Substitutions in a minibinder against a Butyrivibrio Sel1 repeat protein

The target was a Sel1 repeat family protein from Butyrivibrio.

Target sequence: MTNAEEMFMKGNLKEAFNIFLSLAQQGDGRAMYFLALYYALGLGDIDFPDDVLAGKLLSKGAEAGDLLARLNTAYAFEPESHEFTAAINDLFDKIKDLADSGDIFAQNEIADLYMNGWGTAKDLEKGLSILKSCSEKGLWLSSYRLAQYYDSLETGEGQKESMFWLHKAADQGCEKAEVVIKVMELLED

Starting binder sequence: GPKTAKQLRAEIDALAVRFIHLFLLFSFPASDRRAVRAEYLVVKEELLALIFKYKEVKRREEEAAQ

Predicted starting complex, target first:
Amino acid sequence: MTNAEEMFMKGNLKEAFNIFLSLAQQGDGRAMYFLALYYALGLGDIDFPDDVLAGKLLSKGAEAGDLLARLNTAYAFEPESHEFTAAINDLFDKIKDLADSGDIFAQNEIADLYMNGWGTAKDLEKGLSILKSCSEKGLWLSSYRLAQYYDSLETGEGQKESMFWLHKAADQGCEKAEVVIKVMELLED
Amino acid sequence: GPKTAKQLRAEIDALAVRFIHLFLLFSFPASDRRAVRAEYLVVKEELLALIFKYKEVKRREEEAAQ
Repeated sequence: MTNAEEMFMKGNLKEAFNIFLSLAQQGDGRAMYFLALYYALGLGDIDFPDDVLAGKLLSKGAEAGDLLARLNTAYAFEPESHEFTAAINDLFDKIKDLADSGDIFAQNEIADLYMNGWGTAKDLEKGLSILKSCSEKGLWLSSYRLAQYYDSLETGEGQKESMFWLHKAADQGCEKAEVVIKVMELLED
Repeated sequence: GPKTAKQLRAEIDALAVRFIHLFLLFSFPASDRRAVRAEYLVVKEELLALIFKYKEVKRREEEAAQ
């Protein structure tokens, strides 16, 4: 795990961005994947998400050989399409090997493949277990994804679970999650 | 007539659910981000205003009950 990736995990998002920008200018495909996350999620100093730029960065990252960037370019296709299925089937074992080697970002990404049955049999519990393991290792990105999942259940119990994971993401350095927590804390007088 | 602290808290709770949903949806690529962002900003501003009003009304009700 690179120095920029460690900064990213610790929530030093603004400094990590500058390092990722420099690495991407040198042709580093993984750095392009991370820059795409900044623009897709509005991280660091990016107040206005830019999906077009995120998509271009993912395409460049894929061309530079980054497997996570390549996976994310596949998500532009419809999930049941020929193009999507072909791309995912070509990628699943490669992403799994990367995750098995200890790449926490590949672990975070493969969780969605299990949760949706993409390239593998659908296994929601396995995908959730992987995200929780990544969160336990300190990855706020996984905690944030868990919050999104539980919110999507549209139940009161789901919302309570979502708030737990938002608090975890905030504690782990997700600046966007801190805004939500601060708003809710104003009610706890 | 003027709303009670209890009525304001109920409005806050309902709006907070919407606020959190919009926040999480805003981070999803599957939505019209411009529309979601616009609603998110409006709901955030309304929620903060309601919280401020709630605290003032609650303080007045507590003082009146002494």

Every structure and binding outcome described here was computed, not measured.

1. L24→M with F26→L was expected to weaken the complex. In the binder's first helix, L24 had rested against target Y144, A147, Q148 and D151, and F26 against target P49. The variant could not be placed reliably on the target, so there were no new contacts to explain the loss or assign it to either substitution. The starting design remained the incumbent, the best design so far.

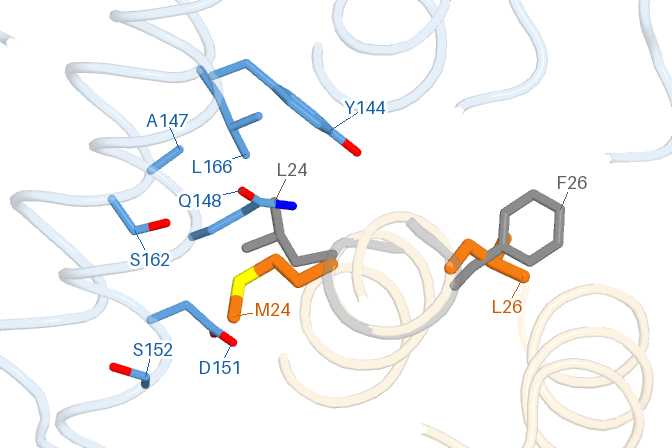
L24→M and F26→L laid onto the earlier pose near target Y144, A147, Q148 and D151, with old side chains gray, new ones orange and target residues blue. Dashes in these pictures mark polar contacts in a single prediction; the text goes by what most predictions agree on, which may be fewer bonds.

2. The model indicated greatly improved binding for R37→Y. In the second helix, the arginine had touched target F48 and hydrogen-bonded to the backbone of target D47. Tyrosine kept the F48 contact, reached target P49 and K176, and hydrogen-bonded to that lysine. Its ring probably suited the nonpolar loop residues, while its neutral hydroxyl made a better neighbor for lysine than a positive charge did. This variant became the incumbent.

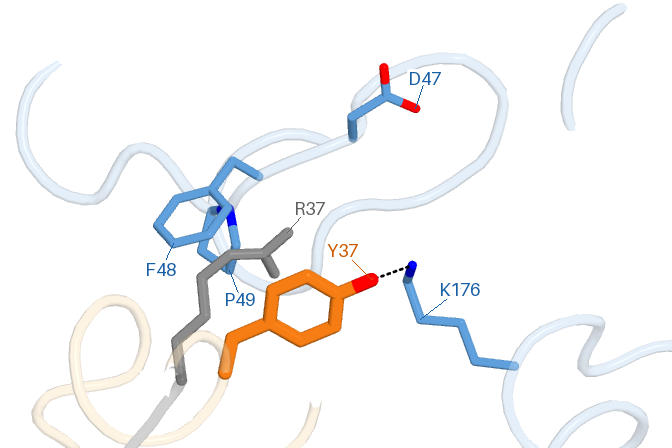
R37→Y with target D47, F48, P49 and K176.

3. F19→Y with P29→D was predicted to roughly preserve the incumbent's affinity. In the first helix, Y19 kept the phenylalanine's contacts with target V180 and V183 but lost M184. In the binder's loop, D29 gave up the proline's contact with target Y75. Gains elsewhere, including a hydrogen bond from binder S27 to target Y144, may have compensated. Neither substitution was kept.

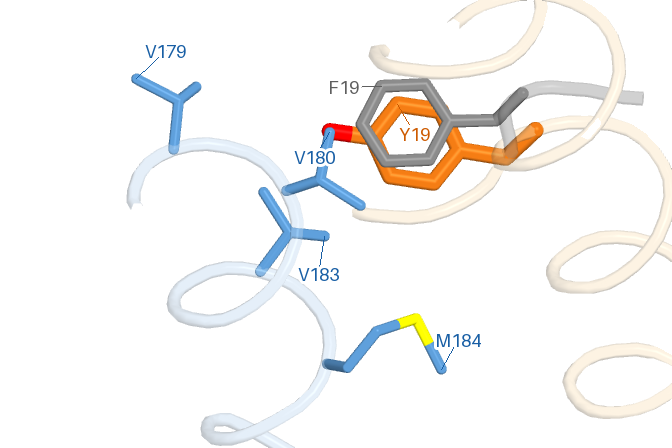
F19→Y with target V179, V180, V183 and M184.

4. The variant with F26→T and S31→H came out about level in predicted affinity. The backbone of binder F26 had hydrogen-bonded to target Y144 and Q148, whereas threonine only grazed target A40 and Y144. Loop position 31 brushed target D51 with either side chain. The contacts did not explain why losing those bonds cost so little. The incumbent stayed.

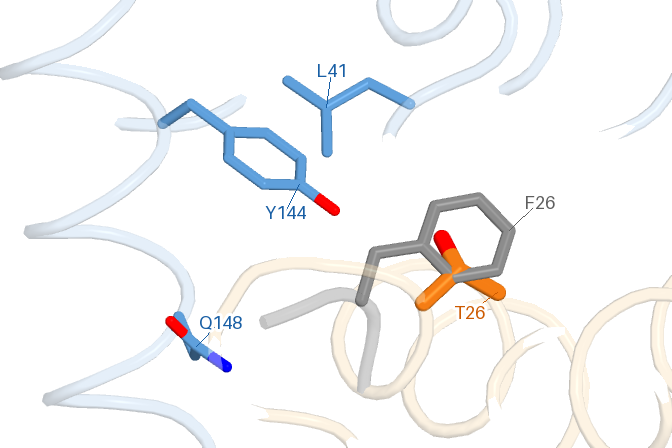
F26→T with target L41, Y144 and Q148.

5. F28→N was expected to loosen the complex. This loop phenylalanine had lain against target L37, A40, L58 and N72, while asparagine scarcely reached target Q148. Backbone hydrogen bonds from binder L24 and F26 also disappeared. In this setting, the smaller, polar side chain may have removed packing that held the end of the first helix in place. The substitution was set aside.

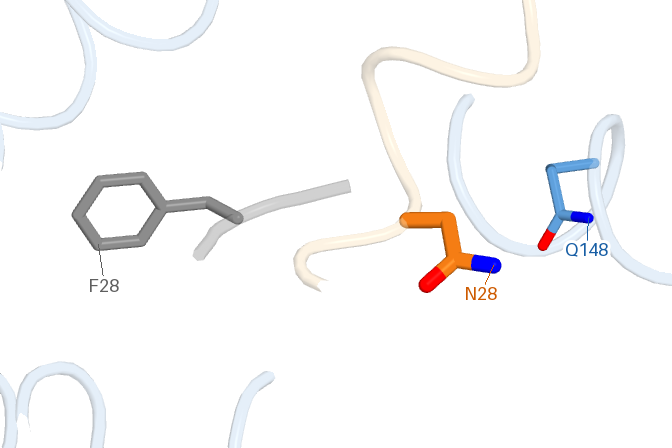
F28→N near target Q148, with the old binder laid onto the new pose.

6. For R34→W, the model reported impaired binding. Both side chains met target F48 from the second helix, so the large ring found no new partner. Elsewhere, binder F26 lost its backbone bonds to target Y144 and Q148, and binder F28 left target A40. That rearrangement may have outweighed the contacts gained by binder H21 and S27. The incumbent kept R34.

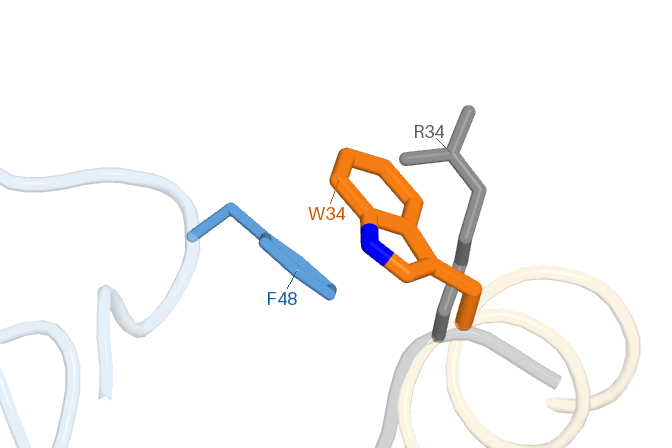
R34→W near target F48, with the old binder laid onto the new pose.

7. Compared with the incumbent, P29→S with K55→I was predicted to leave affinity about the same. Serine lost the proline's contact with target Y75. Late in the second helix, K55 had touched target D189 and hydrogen-bonded to the backbone of target L186, which isoleucine merely skimmed. These contacts seemed either dispensable or offset by shifts along the first helix. The pair was not carried forward.

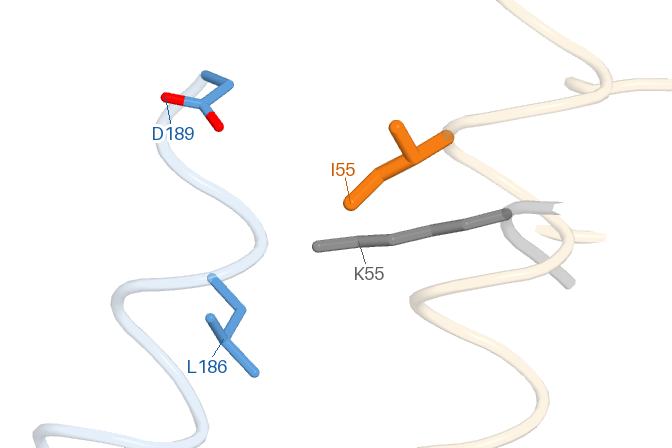
K55→I with target L186 and D189.

8. Combining F19→V and Y40→W gave a large predicted loss of affinity. Binder F19 had spanned target V180, V183 and M184, but valine made no lasting contact. On the second helix, position 40 touched target V180 with either ring. Uncovering the hydrophobic patch beneath F19 was the likelier cause, although this step did not separate the substitutions. Both were dropped.

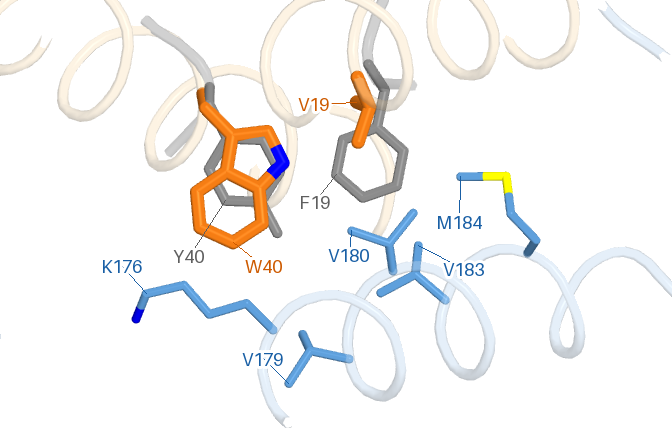
F19→V and Y40→W with target K176, V179, V180, V183 and M184.

9. I12→V with L48→I was expected to strengthen the complex. In the first helix, the smaller valine still reached target L187. In the second, I48 kept target V183 and added L186, while binder K44 and F52 gained contacts with V183 and L186, respectively. Modest changes in size and branching may have seated the helices better on this nonpolar surface, even though binder F26 lost its backbone bonds. Both substitutions entered the incumbent.

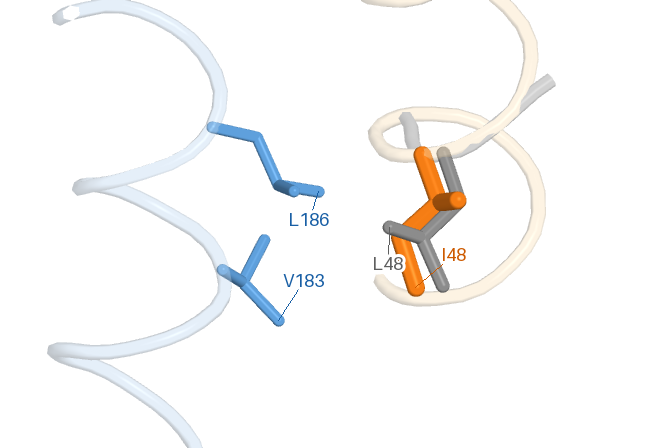
L48→I with target V183 and L186.

10. Modelled binding was severely impaired by F19→W with I51→K. Tryptophan retained target V180, V183 and M184. Binder I51 had lain against target L186 and L187; lysine kept only L187, adding a hydrogen bond to its backbone. Along the same second helix, Y40 lost target V180, and K44 and L47 lost target V183. Either a bulkier ring or a charge among leucines could have disturbed the fit. The incumbent stood.

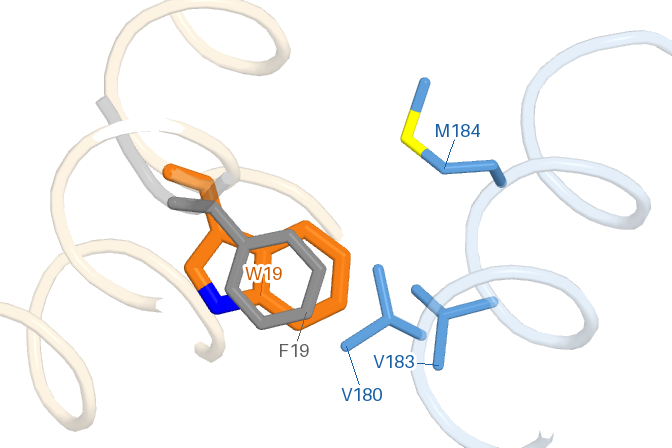
F19→W with target V180, V183 and M184.

11. F28→Y was predicted to hold affinity near the incumbent's. Unlike in step 5, binder F28 now only brushed target Q148, and tyrosine found no consistent partner. With the ring largely disengaged, an added hydroxyl presumably had little to gain or disrupt. The substitution was not adopted.

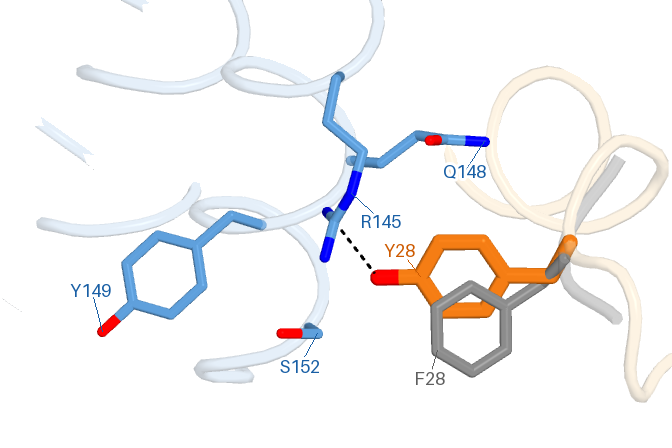
F28→Y with target R145, Q148, Y149 and S152.

12. The variant carrying V12→Y and Y40→L showed a steep fall in predicted affinity. Y12 kept target L187 and added M184, but L40 no longer reached target V180. Binder F19 also lost target M184, and binder I48 lost target V183. The new tyrosine may have displaced F19, or the shorter leucine may have left a gap. Neither was retained.

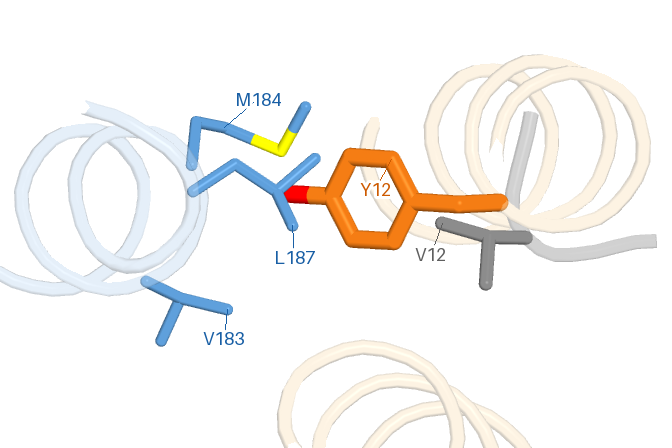
V12→Y with target V183, M184 and L187.

13. R33→V with R34→I was expected to leave the complex about as stable as before. Early in the second helix, R33 had touched target A40 and formed a salt bridge with target D51; valine simply rested against target P49 and D51. Position 34 exchanged target F48 for a glancing contact with P49. The salt bridge may have been worth little, or the restored backbone bonds of binder F26 may have compensated. The incumbent kept both arginines.

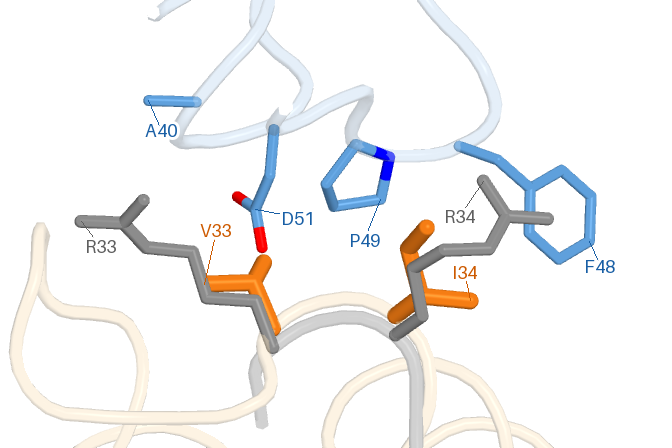
R33→V and R34→I with target A40, F48, P49 and D51.

14. The model gave much poorer binding for F23→W. From the first helix, F23 had nestled among target Y144, L166, K176, A177 and V180, with a backbone hydrogen bond to Y144. Tryptophan kept those neighbors but lost the bond, and binder F26, Y40 and K44 lost contacts too. The larger ring probably overfilled the pocket and pushed other parts of the binder away. F23 stayed.

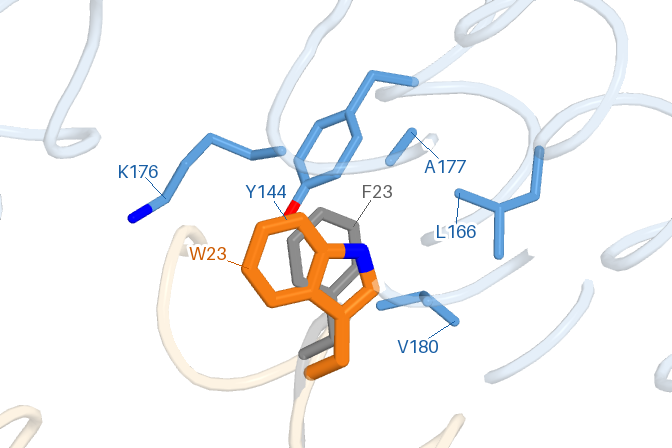
F23→W with target Y144, L166, K176, A177 and V180.

15. Against the incumbent, I20→F with F23→L was predicted to reduce affinity sharply. In the first helix, position 20 kept target M163 but traded M184 for L166 and V180. L23 retained the backbone bond, yet its packing shrank to target L166 and K176. Leucine may have underfilled the pocket, or the new ring at 20 may have crowded it. A new salt bridge from binder K58 to target D189 did not rescue the pair, which was discarded.

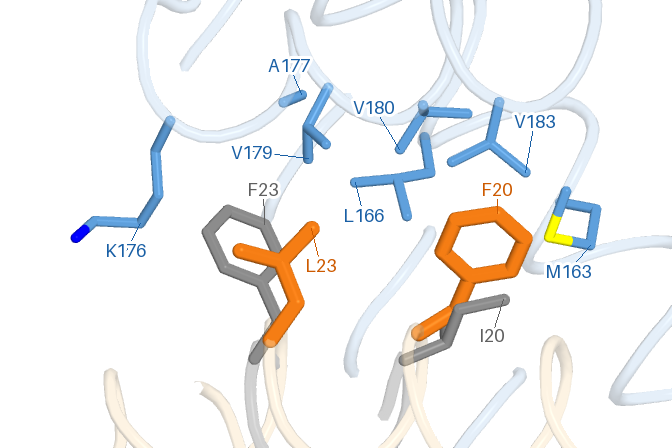
I20→F and F23→L with target M163, L166, K176, A177 and V180.

16. S27→G together with F28→N brought a predicted gain in affinity. At the end of the first helix, serine had touched target Y144 and hydrogen-bonded to it and to target Q148. Glycine bonded to both through its backbone, and binder L24 gained a backbone bond to Y144. Position 28 only grazed Q148 before and after, so asparagine had little packing to lose, unlike in step 5. Glycine may have let the backbone approach more closely, though its effect was not isolated. This variant became the incumbent.

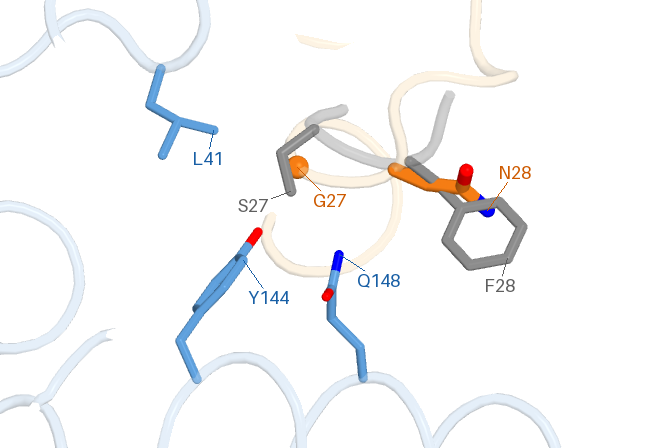
S27→G and F28→N with target L41, Y144 and Q148.

17. L41→M with K44→F was expected to weaken the complex greatly. In the second helix, methionine lost the leucine's contact with target F48, while F44 kept target V183 and added V179. Elsewhere, binder Y37 lost its hydrogen bond to target K176, and binder F19 and Y40 lost target M184 and V180, respectively. The added ring may have acted as a wedge, but the loss at position 41 could also have mattered. The incumbent was unchanged.

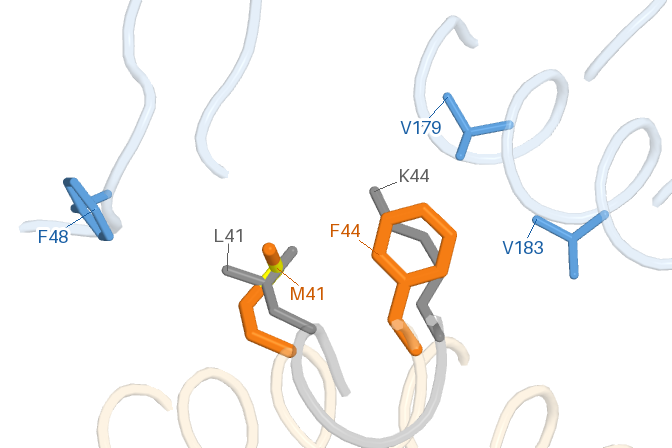
L41→M and K44→F with target F48, V179 and V183.

18. For H21→N with F23→Y, modelled binding was far weaker. Asparagine preserved the histidine's hydrogen bond to target D151. Tyrosine kept the phenylalanine's contacts and added a hydrogen bond to the backbone of target A177, so the contacts did not explain the result. Burying a hydroxyl in a snug, largely nonpolar pocket may have cost more than the bond returned, although H21→N could not be ruled out. Neither substitution was kept.

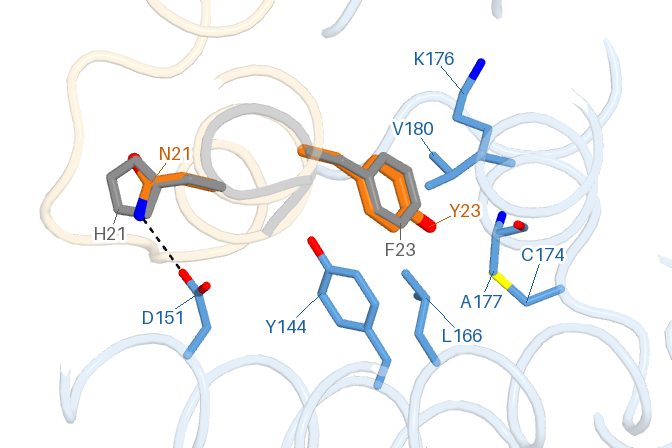
H21→N and F23→Y with target Y144, D151, L166, K176, A177 and V180.

The best design overall was the incumbent from step 16, carrying I12→V, S27→G, F28→N, R37→Y and L48→I. It was predicted to bind far better than the starting design, and its interface was modelled with confidence.

Final binder sequence: GPKTAKQLRAEVDALAVRFIHLFLLFGNPASDRRAVYAEYLVVKEELIALIFKYKEVKRREEEAAQ

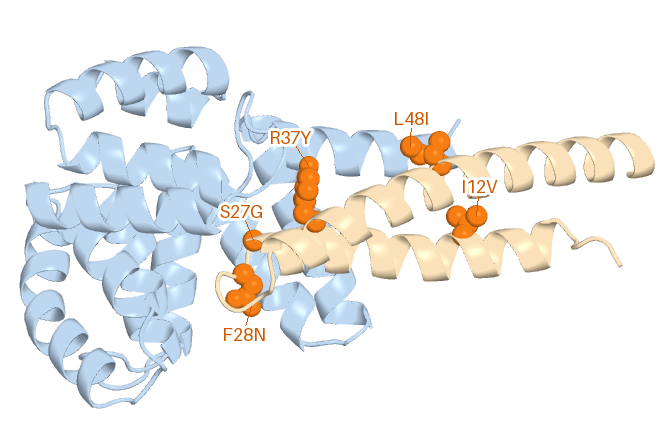
The final complex, with the target pale blue, the binder pale orange and the side chains that differ from the start shown as orange spheres.

Against this target, the predictions favored closely fitted hydrophobic side chains. Phenylalanine suited binder position 23, in the pocket formed by target Y144, L166, K176, A177 and V180. Tryptophan there was strongly disfavored on its own, as were pairs containing leucine or tyrosine. Position 19 favored a similarly sized ring over target V180, V183 and M184, with tyrosine tolerated in the pair tested. Aliphatic residues at binder positions 12, 20, 48 and 51 extended the packing across target M163, V183, M184, L186 and L187.

The clearest predicted gain from a single substitution came from tyrosine at binder position 37, which linked target F48 and P49 to K176. At the end of the first helix, the predictions favored G27 paired with N28, with the binder's backbone hydrogen-bonding to target Y144 and Q148. Binder positions 29, 31, 33 and 55 appeared more permissive.

The predictions argued against adding bulk or polarity to the already filled hydrophobic face, and against shrinking its aromatic side chains. Several of the largest predicted losses came with a new local contact while binder Y40 lost its hold on target V180. The favored designs kept both binder helices seated on the target.